# Side-chain changes in a minibinder against an Aequorivita chagasin-domain protein

The binder covers a surface of strands and connecting loop, where exposed backbone runs between hydrophobic and charged side chains. This surface belongs to a proteinase inhibitor I42 chagasin domain-containing protein from Aequorivita. The binder is an 80-residue helical miniprotein that makes most of its contacts through helix 1.

Target sequence: MSKIKLVTITFTLILFASCAGPYTYKDSGKTVELSVNDVFEIVLEGEPGSGYVWELDEPTSFVRLESISTENESGKDKFIFHFKAVAQGQETIFLEYSKEEAINKNFELKVVVGTLGAVL

Starting binder: SLQKYINKYNYYKFKSEQLLLQIDQYIKDPELKKSTKETFEIAKKILENGGDPEKAIKIMKENEEILKEILKRAYEKAKQ

Structure prediction before any mutation:
Amino acid sequence: MSKIKLVTITFTLILFASCAGPYTYKDSGKTVELSVNDVFEIVLEGEPGSGYVWELDEPTSFVRLESISTENESGKDKFIFHFKAVAQGQETIFLEYSKEEAINKNFELKVVVGTLGAVL
Amino acid sequence: SLQKYINKYNYYKFKSEQLLLQIDQYIKDPELKKSTKETFEIAKKILENGGDPEKAIKIMKENEEILKEILKRAYEKAKQ
Repeated sequence: MSKIKLVTITFTLILFASCAGPYTYKDSGKTVELSVNDVFEIVLEGEPGSGYVWELDEPTSFVRLESISTENESGKDKFIFHFKAVAQGQETIFLEYSKEEAINKNFELKVVVGTLGAVL
Repeated sequence: SLQKYINKYNYYKFKSEQLLLQIDQYIKDPELKKSTKETFEIAKKILENGGDPEKAIKIMKENEEILKEILKRAYEKAKQ
């Protein structure tokens, strides 16, 4: 138990620090497990020139939106939401693809933020 | 705690930045971008200097509401 726990913790540290996301529209409705200080991305597509943008619907408490970047790739806009887990807890991230008050699409991702090694 | 207010500050900052991008599709207004960035700095300084964090968030919310109104009017004019 303890030897496996030690090896697993070391391996888990490396994986969690480097492997979370990116999450895309197909991941909507999923639950993901994170550790405090993990960074991750949500990447969502939009139609150039449509006037629709992806936006964070509500403030978050346990993860923090650090930046949004936009790329145009193969005739699509990609909205890249850069998050960092900042406190233990759980919440759902809600993103909305909207123009004015018109809503076209929704994205949901439940995040569970724990301390490193909580799974072990 | 201060973490809660930093999270809210970032939220309203990004809402305002997204609104500026949408407004830019109708109106090129570099003074609006400048005044919005100045508002962000005022609110950030309140948070950094131990000021009233609710005041900082109120400033950020009010800026977002102004940008929403500007976008609405720009959209309505473009439909004429």

All structures and outcomes here come from computation, not from measured affinities. Each step changes the template, the best binder so far, and only an improvement replaces it.

## Step 1: Q18L

Gln18, in the binder's helix 1, rests against target Ile68. Q18L is predicted to hurt binding. The variant has no reliable pose, suggesting that the polar amide offers something leucine cannot, despite the hydrophobic neighbour.

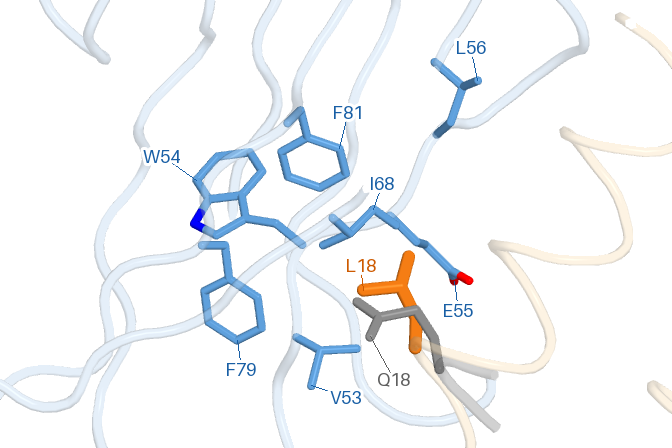
Q18L near target Trp54, Glu55 and Ile68, with the old side chain gray, the new one orange and target residues blue. Here and below, any dashes link polar atoms that lie close in one sampled model; the text counts only contacts that most of the models share.

## Step 2: F14Y, S16N, K28S and K33T

Binder Phe14 lies across target Leu65, Glu66, Ser67 and Ile68, while Ser16, Lys28 and Lys33 make no lasting contact. This variant is predicted to bind less tightly than the template. Its placement is uncertain. F14Y is the natural suspect, being at the interface, but the four effects cannot be separated.

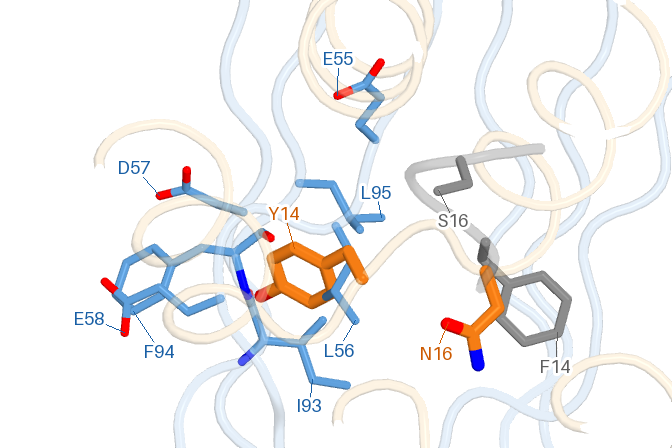
F14Y and S16N overlaid on the template's pose, with target Glu55 to Glu58 and Ile93 to Leu95.

## Step 3: L71V

Leu71, in the binder's helix 3, touches target Glu100. After L71V, the modelled interface is about as stable as before. The shorter valine loses that contact, which therefore seems to contribute little.

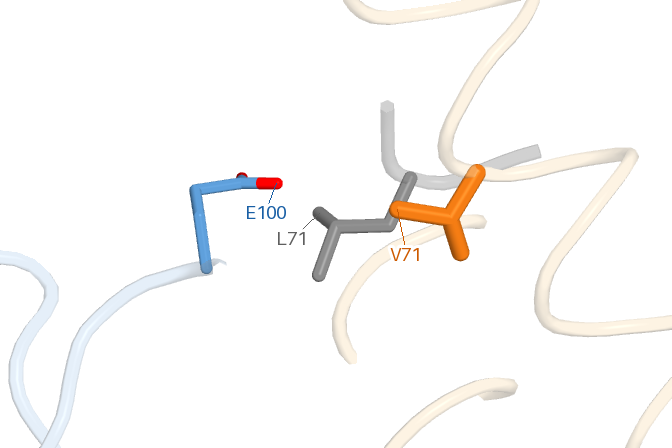
L71V beside target Glu100.

## Step 4: Y11F

Binder Tyr11 lies along target Leu56 to Pro59 and hydrogen-bonds to the Asp57 backbone. After Y11F, affinity is expected to roughly match the template's. Phenylalanine keeps the packing without the hydrogen bond, so the ring probably matters more than the hydroxyl.

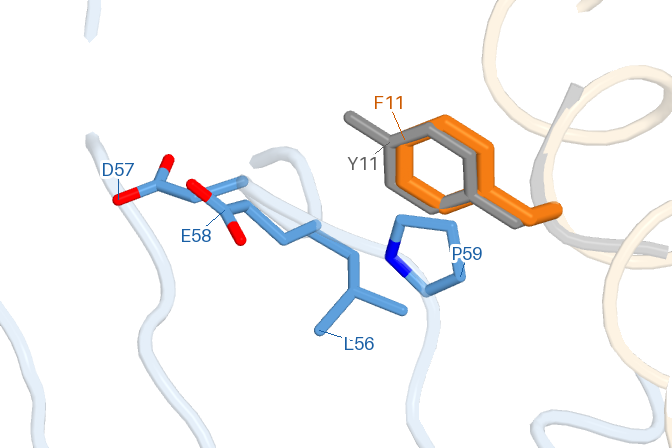
Y11F with target Leu56, Asp57, Glu58 and Pro59.

## Step 5: F14R

This change replaces the binder ring covering target Leu65 to Ile68. F14R is predicted to weaken binding. No dependable pose emerges, perhaps because a long, charged side chain sits poorly between the target's leucine and isoleucine.

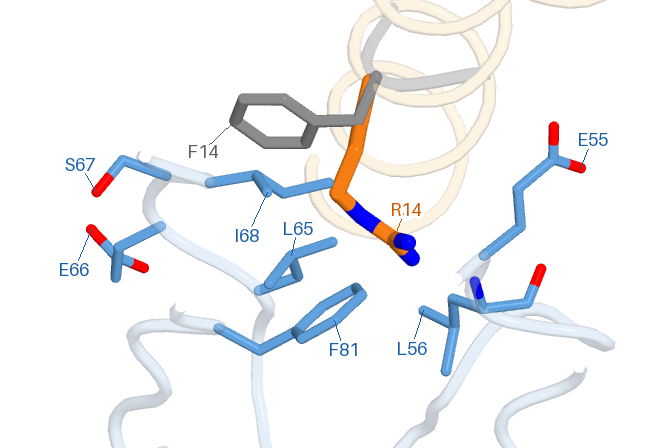
F14R overlaid on the template's pose, near target Leu65 to Ile68.

## Step 6: Q3S

Gln3, near the start of the binder's helix 1, touches target Val86. Taken alone, the Q3S variant is predicted to bind far more tightly, and it becomes the template. Serine hydrogen-bonds to target Arg64 instead. Either that bond or the removal of glutamine's bulk could help seat the helix.

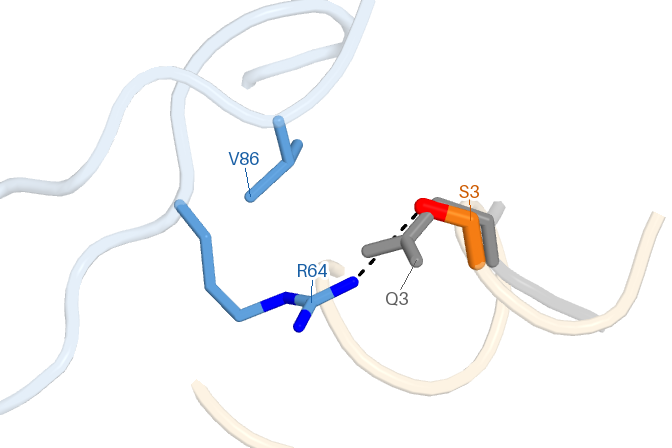
Q3S with target Arg64 and Val86.

## Step 7: Y11W

Binder Tyr11 still packs along target Leu56 to Pro59 and bonds to the Asp57 backbone. After Y11W, the modelled interface is far less stable. The binder adopts another pose, in which tryptophan only grazes Asp57. The larger ring may not fit among this template's neighbouring side chains.

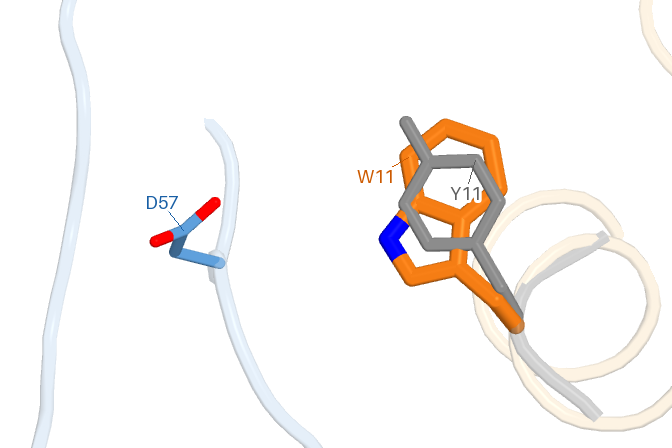
Y11W near target Asp57, with the old binder overlaid on the new pose.

## Step 8: I6H

Binder Ile6 leans on target Arg64. After I6H, a loss in affinity is expected. The pose changes and histidine finds no stable partner. Isoleucine may suit the aliphatic stem of arginine better than a polar ring does.

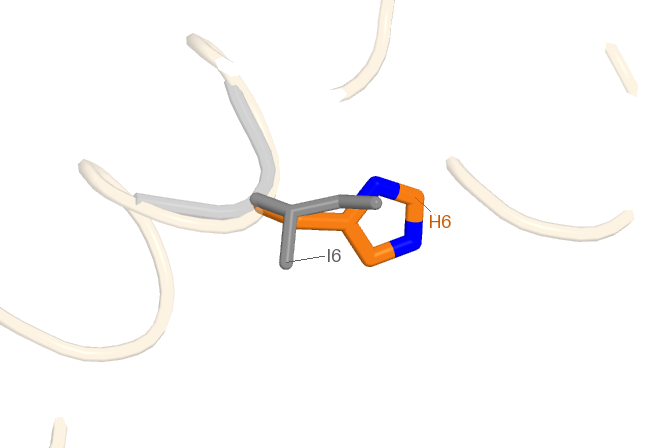
I6H with the old binder overlaid on the new pose and no target residue close enough to draw.

## Step 9: D29N

Asp29, in a binder loop, has no persistent target contact. D29N is predicted to hurt binding severely. The variant cannot be placed with confidence, and the contacts do not explain why. The lost charge might matter to the binder's own fold.

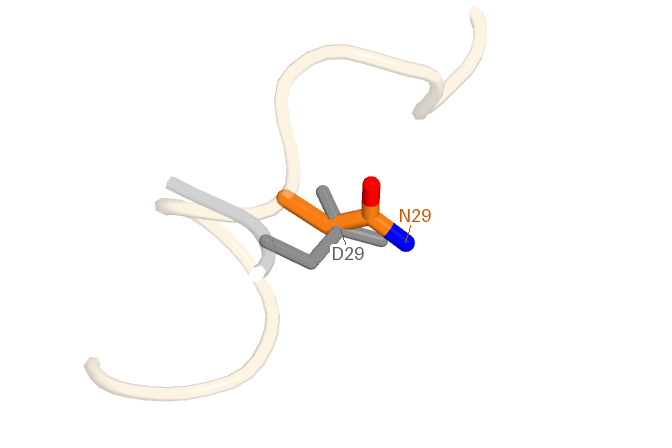
D29N overlaid on the template's pose, with no target residue close enough to draw.

## Step 10: N7R, N10R, Y11W and K72Q

Binder Asn7 hydrogen-bonds to the backbone of target Thr60 and Ser61, and both bonds to and packs against Arg64. Binder Asn10 and Tyr11 bond to the target backbone at Leu65 and Asp57 respectively, while Lys72 brushes target Glu100. The combined variant is expected to bind far less tightly. It has no convincing pose. Several backbone anchors are replaced at once, so blame cannot be apportioned.

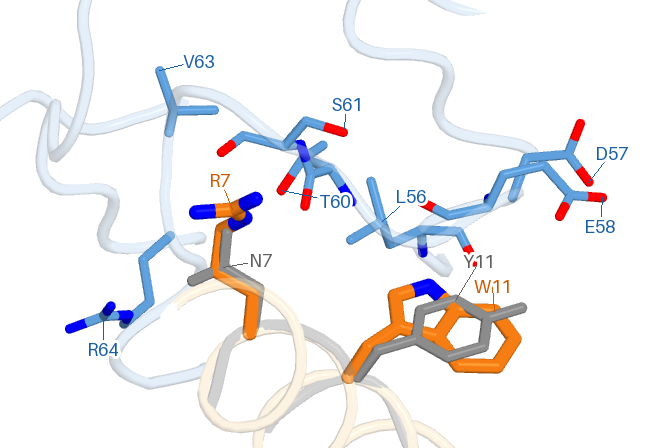
Y11W and N7R overlaid on the template's pose, near target Leu56, Asp57, Thr60, Ser61 and Arg64.

## Step 11: N7R

Here only Asn7 changes, the binder's link to target Thr60, Ser61 and Arg64. The resulting interface is predicted to be far less stable. The binder moves, leaving Arg7 without a regular contact. Arginine is probably too long to reproduce the amide's hydrogen bonds, and may be repelled by Arg64.

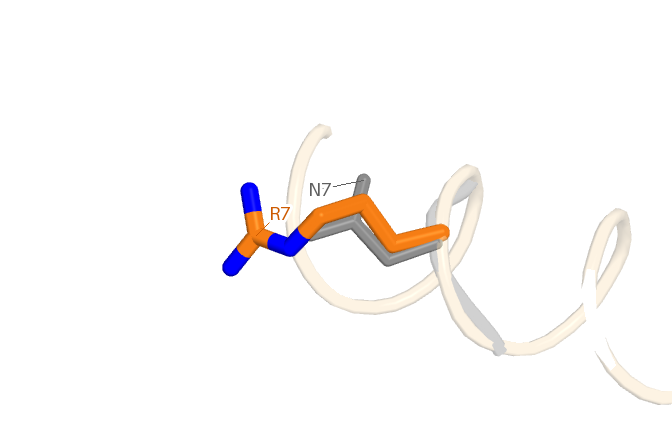
N7R with the old binder overlaid on the new pose and no target residue close enough to draw.

## Step 12: N10M, Y11W, F14N and Y75R

Binder Asn10 bonds to the backbone of target Leu65, Tyr11 lies along Leu56 to Pro59, Phe14 covers Leu65 to Ile68, and Tyr75 touches Glu100. After these changes, a gain in affinity is expected, and all four enter the template.

Met10 packs against target Arg64 and Glu66. Trp11 follows the same stretch as tyrosine but bonds to the Leu56 backbone. Asn14 contacts Leu65, Ser67 and Ile68, bonding to the Ile68 backbone. Arg75 stays against Glu100, which gains a salt bridge with binder Lys79. Binder Ser3 and Lys15 lose their hydrogen bonds to Arg64 and the Leu56 backbone, respectively.

Since Y11W alone is unfavorable, its effect evidently depends on context. The smaller residue at binder position 14 may make room for it, though no single change can be credited.

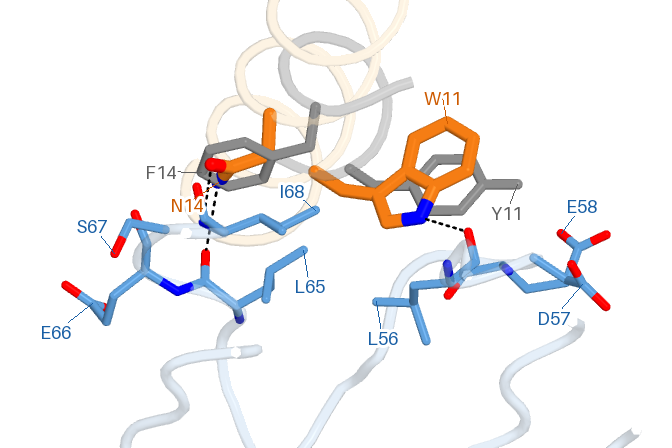
Y11W and F14N with target Leu56 to Glu58 and Leu65 to Ile68.

## Step 13: I6H

Binder Ile6 also rests on target Arg64 in the revised template. Here I6H is predicted to hurt binding greatly. Histidine makes no sustained contact, and binder Asn7 loses its hold on target Thr60, Ser61 and Arg64. Further along, binder Gln18, Leu21 and Gln25 gain contacts with target Glu55, Thr70 and Gly51, respectively. Ile6 thus appears to keep the start of the helix seated.

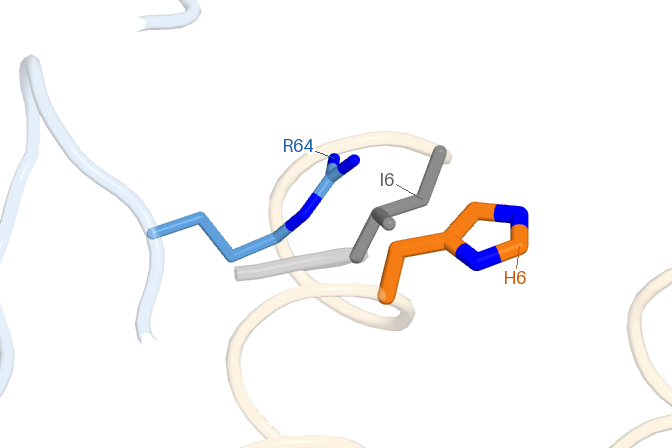
I6H beside target Arg64.

## Step 14: I6N

This change puts a small amide in place of the binder isoleucine touching target Arg64. Taken alone, the I6N variant is expected to bind far less tightly. No reliable pose is found. Together with the histidine results, this suggests a need for nonpolar packing here.

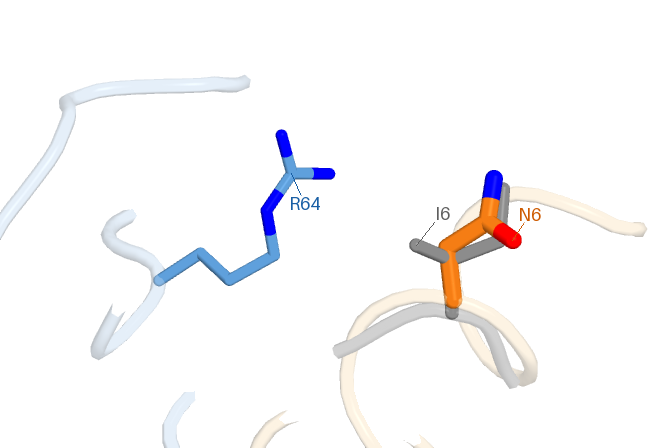
I6N beside target Arg64.

## Step 15: L21A

Leu21, in the binder's helix 1, has no consistent target contact. After L21A, the modelled interface is far more stable, and the change is kept. Alanine makes no steady contact either, so the contacts leave the gain unexplained. Reduced bulk near target Thr70 is one possibility.

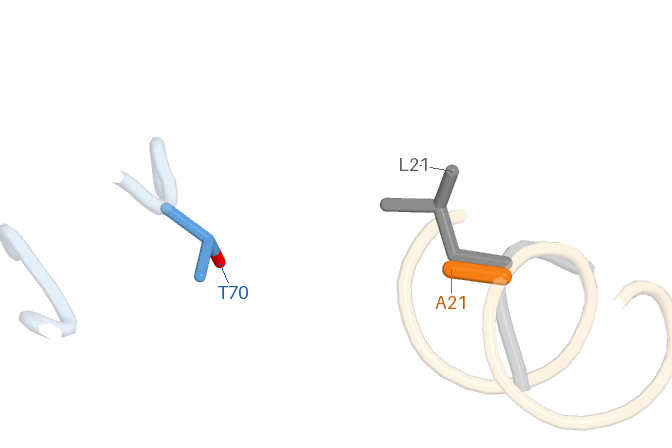
L21A near target Thr70.

## Step 16: K8I

Binder Lys8 touches target Pro59. After K8I, predicted affinity is about level with that of the template, which is retained. Isoleucine makes the same contact, suggesting that a hydrocarbon surface suffices and the charge is dispensable.

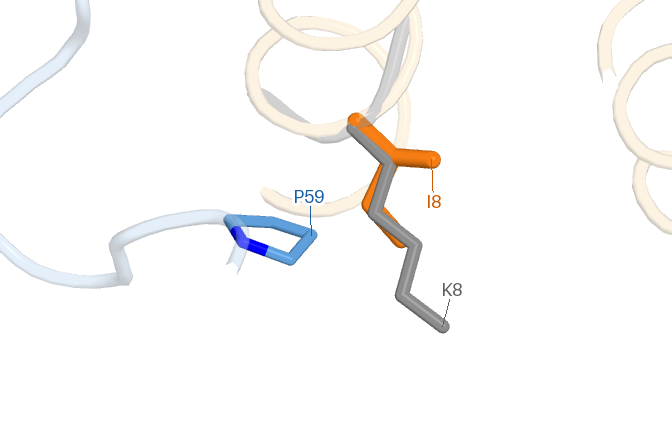
K8I beside target Pro59.

## The resulting design

The best design carries Q3S, N10M, Y11W, F14N, L21A and Y75R. Its interface is confidently modelled, and it is predicted to bind far better than the starting binder.

Final binder: SLSKYINKYMWYKNKSEQLLAQIDQYIKDPELKKSTKETFEIAKKILENGGDPEKAIKIMKENEEILKEILKRAREKAKQ

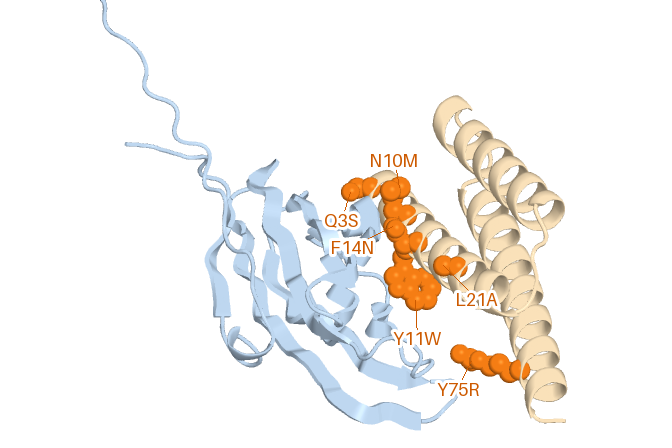
The final complex, with the target pale blue, the binder pale orange and side chains that differ from the start as orange spheres.

## What this target wants from a binder

The predictions favor a helix whose amides meet the target's exposed backbone. In the final model, binder Asn7 bonds to target Thr60 and Ser61, Asn14 to Leu65 and Ile68, and Gln18 to Trp54. Nonpolar packing complements these bonds, with binder Ile6 and Met10 against target Arg64 and an aromatic ring at binder position 11 along target Leu56 to Pro59. Tryptophan is favored there only in company with Met10, Asn14 and Arg75. Binder Lys15 adds a salt bridge to target Glu55.

Small residues are preferred at binder positions 3 and 21, while positions 8 and 71 tolerate the substitutions tried. The predictions argue against polar residues at binder position 6, arginine at 7 or 14, leucine at 18, and asparagine in place of Asp29, even though that residue lies outside the interface.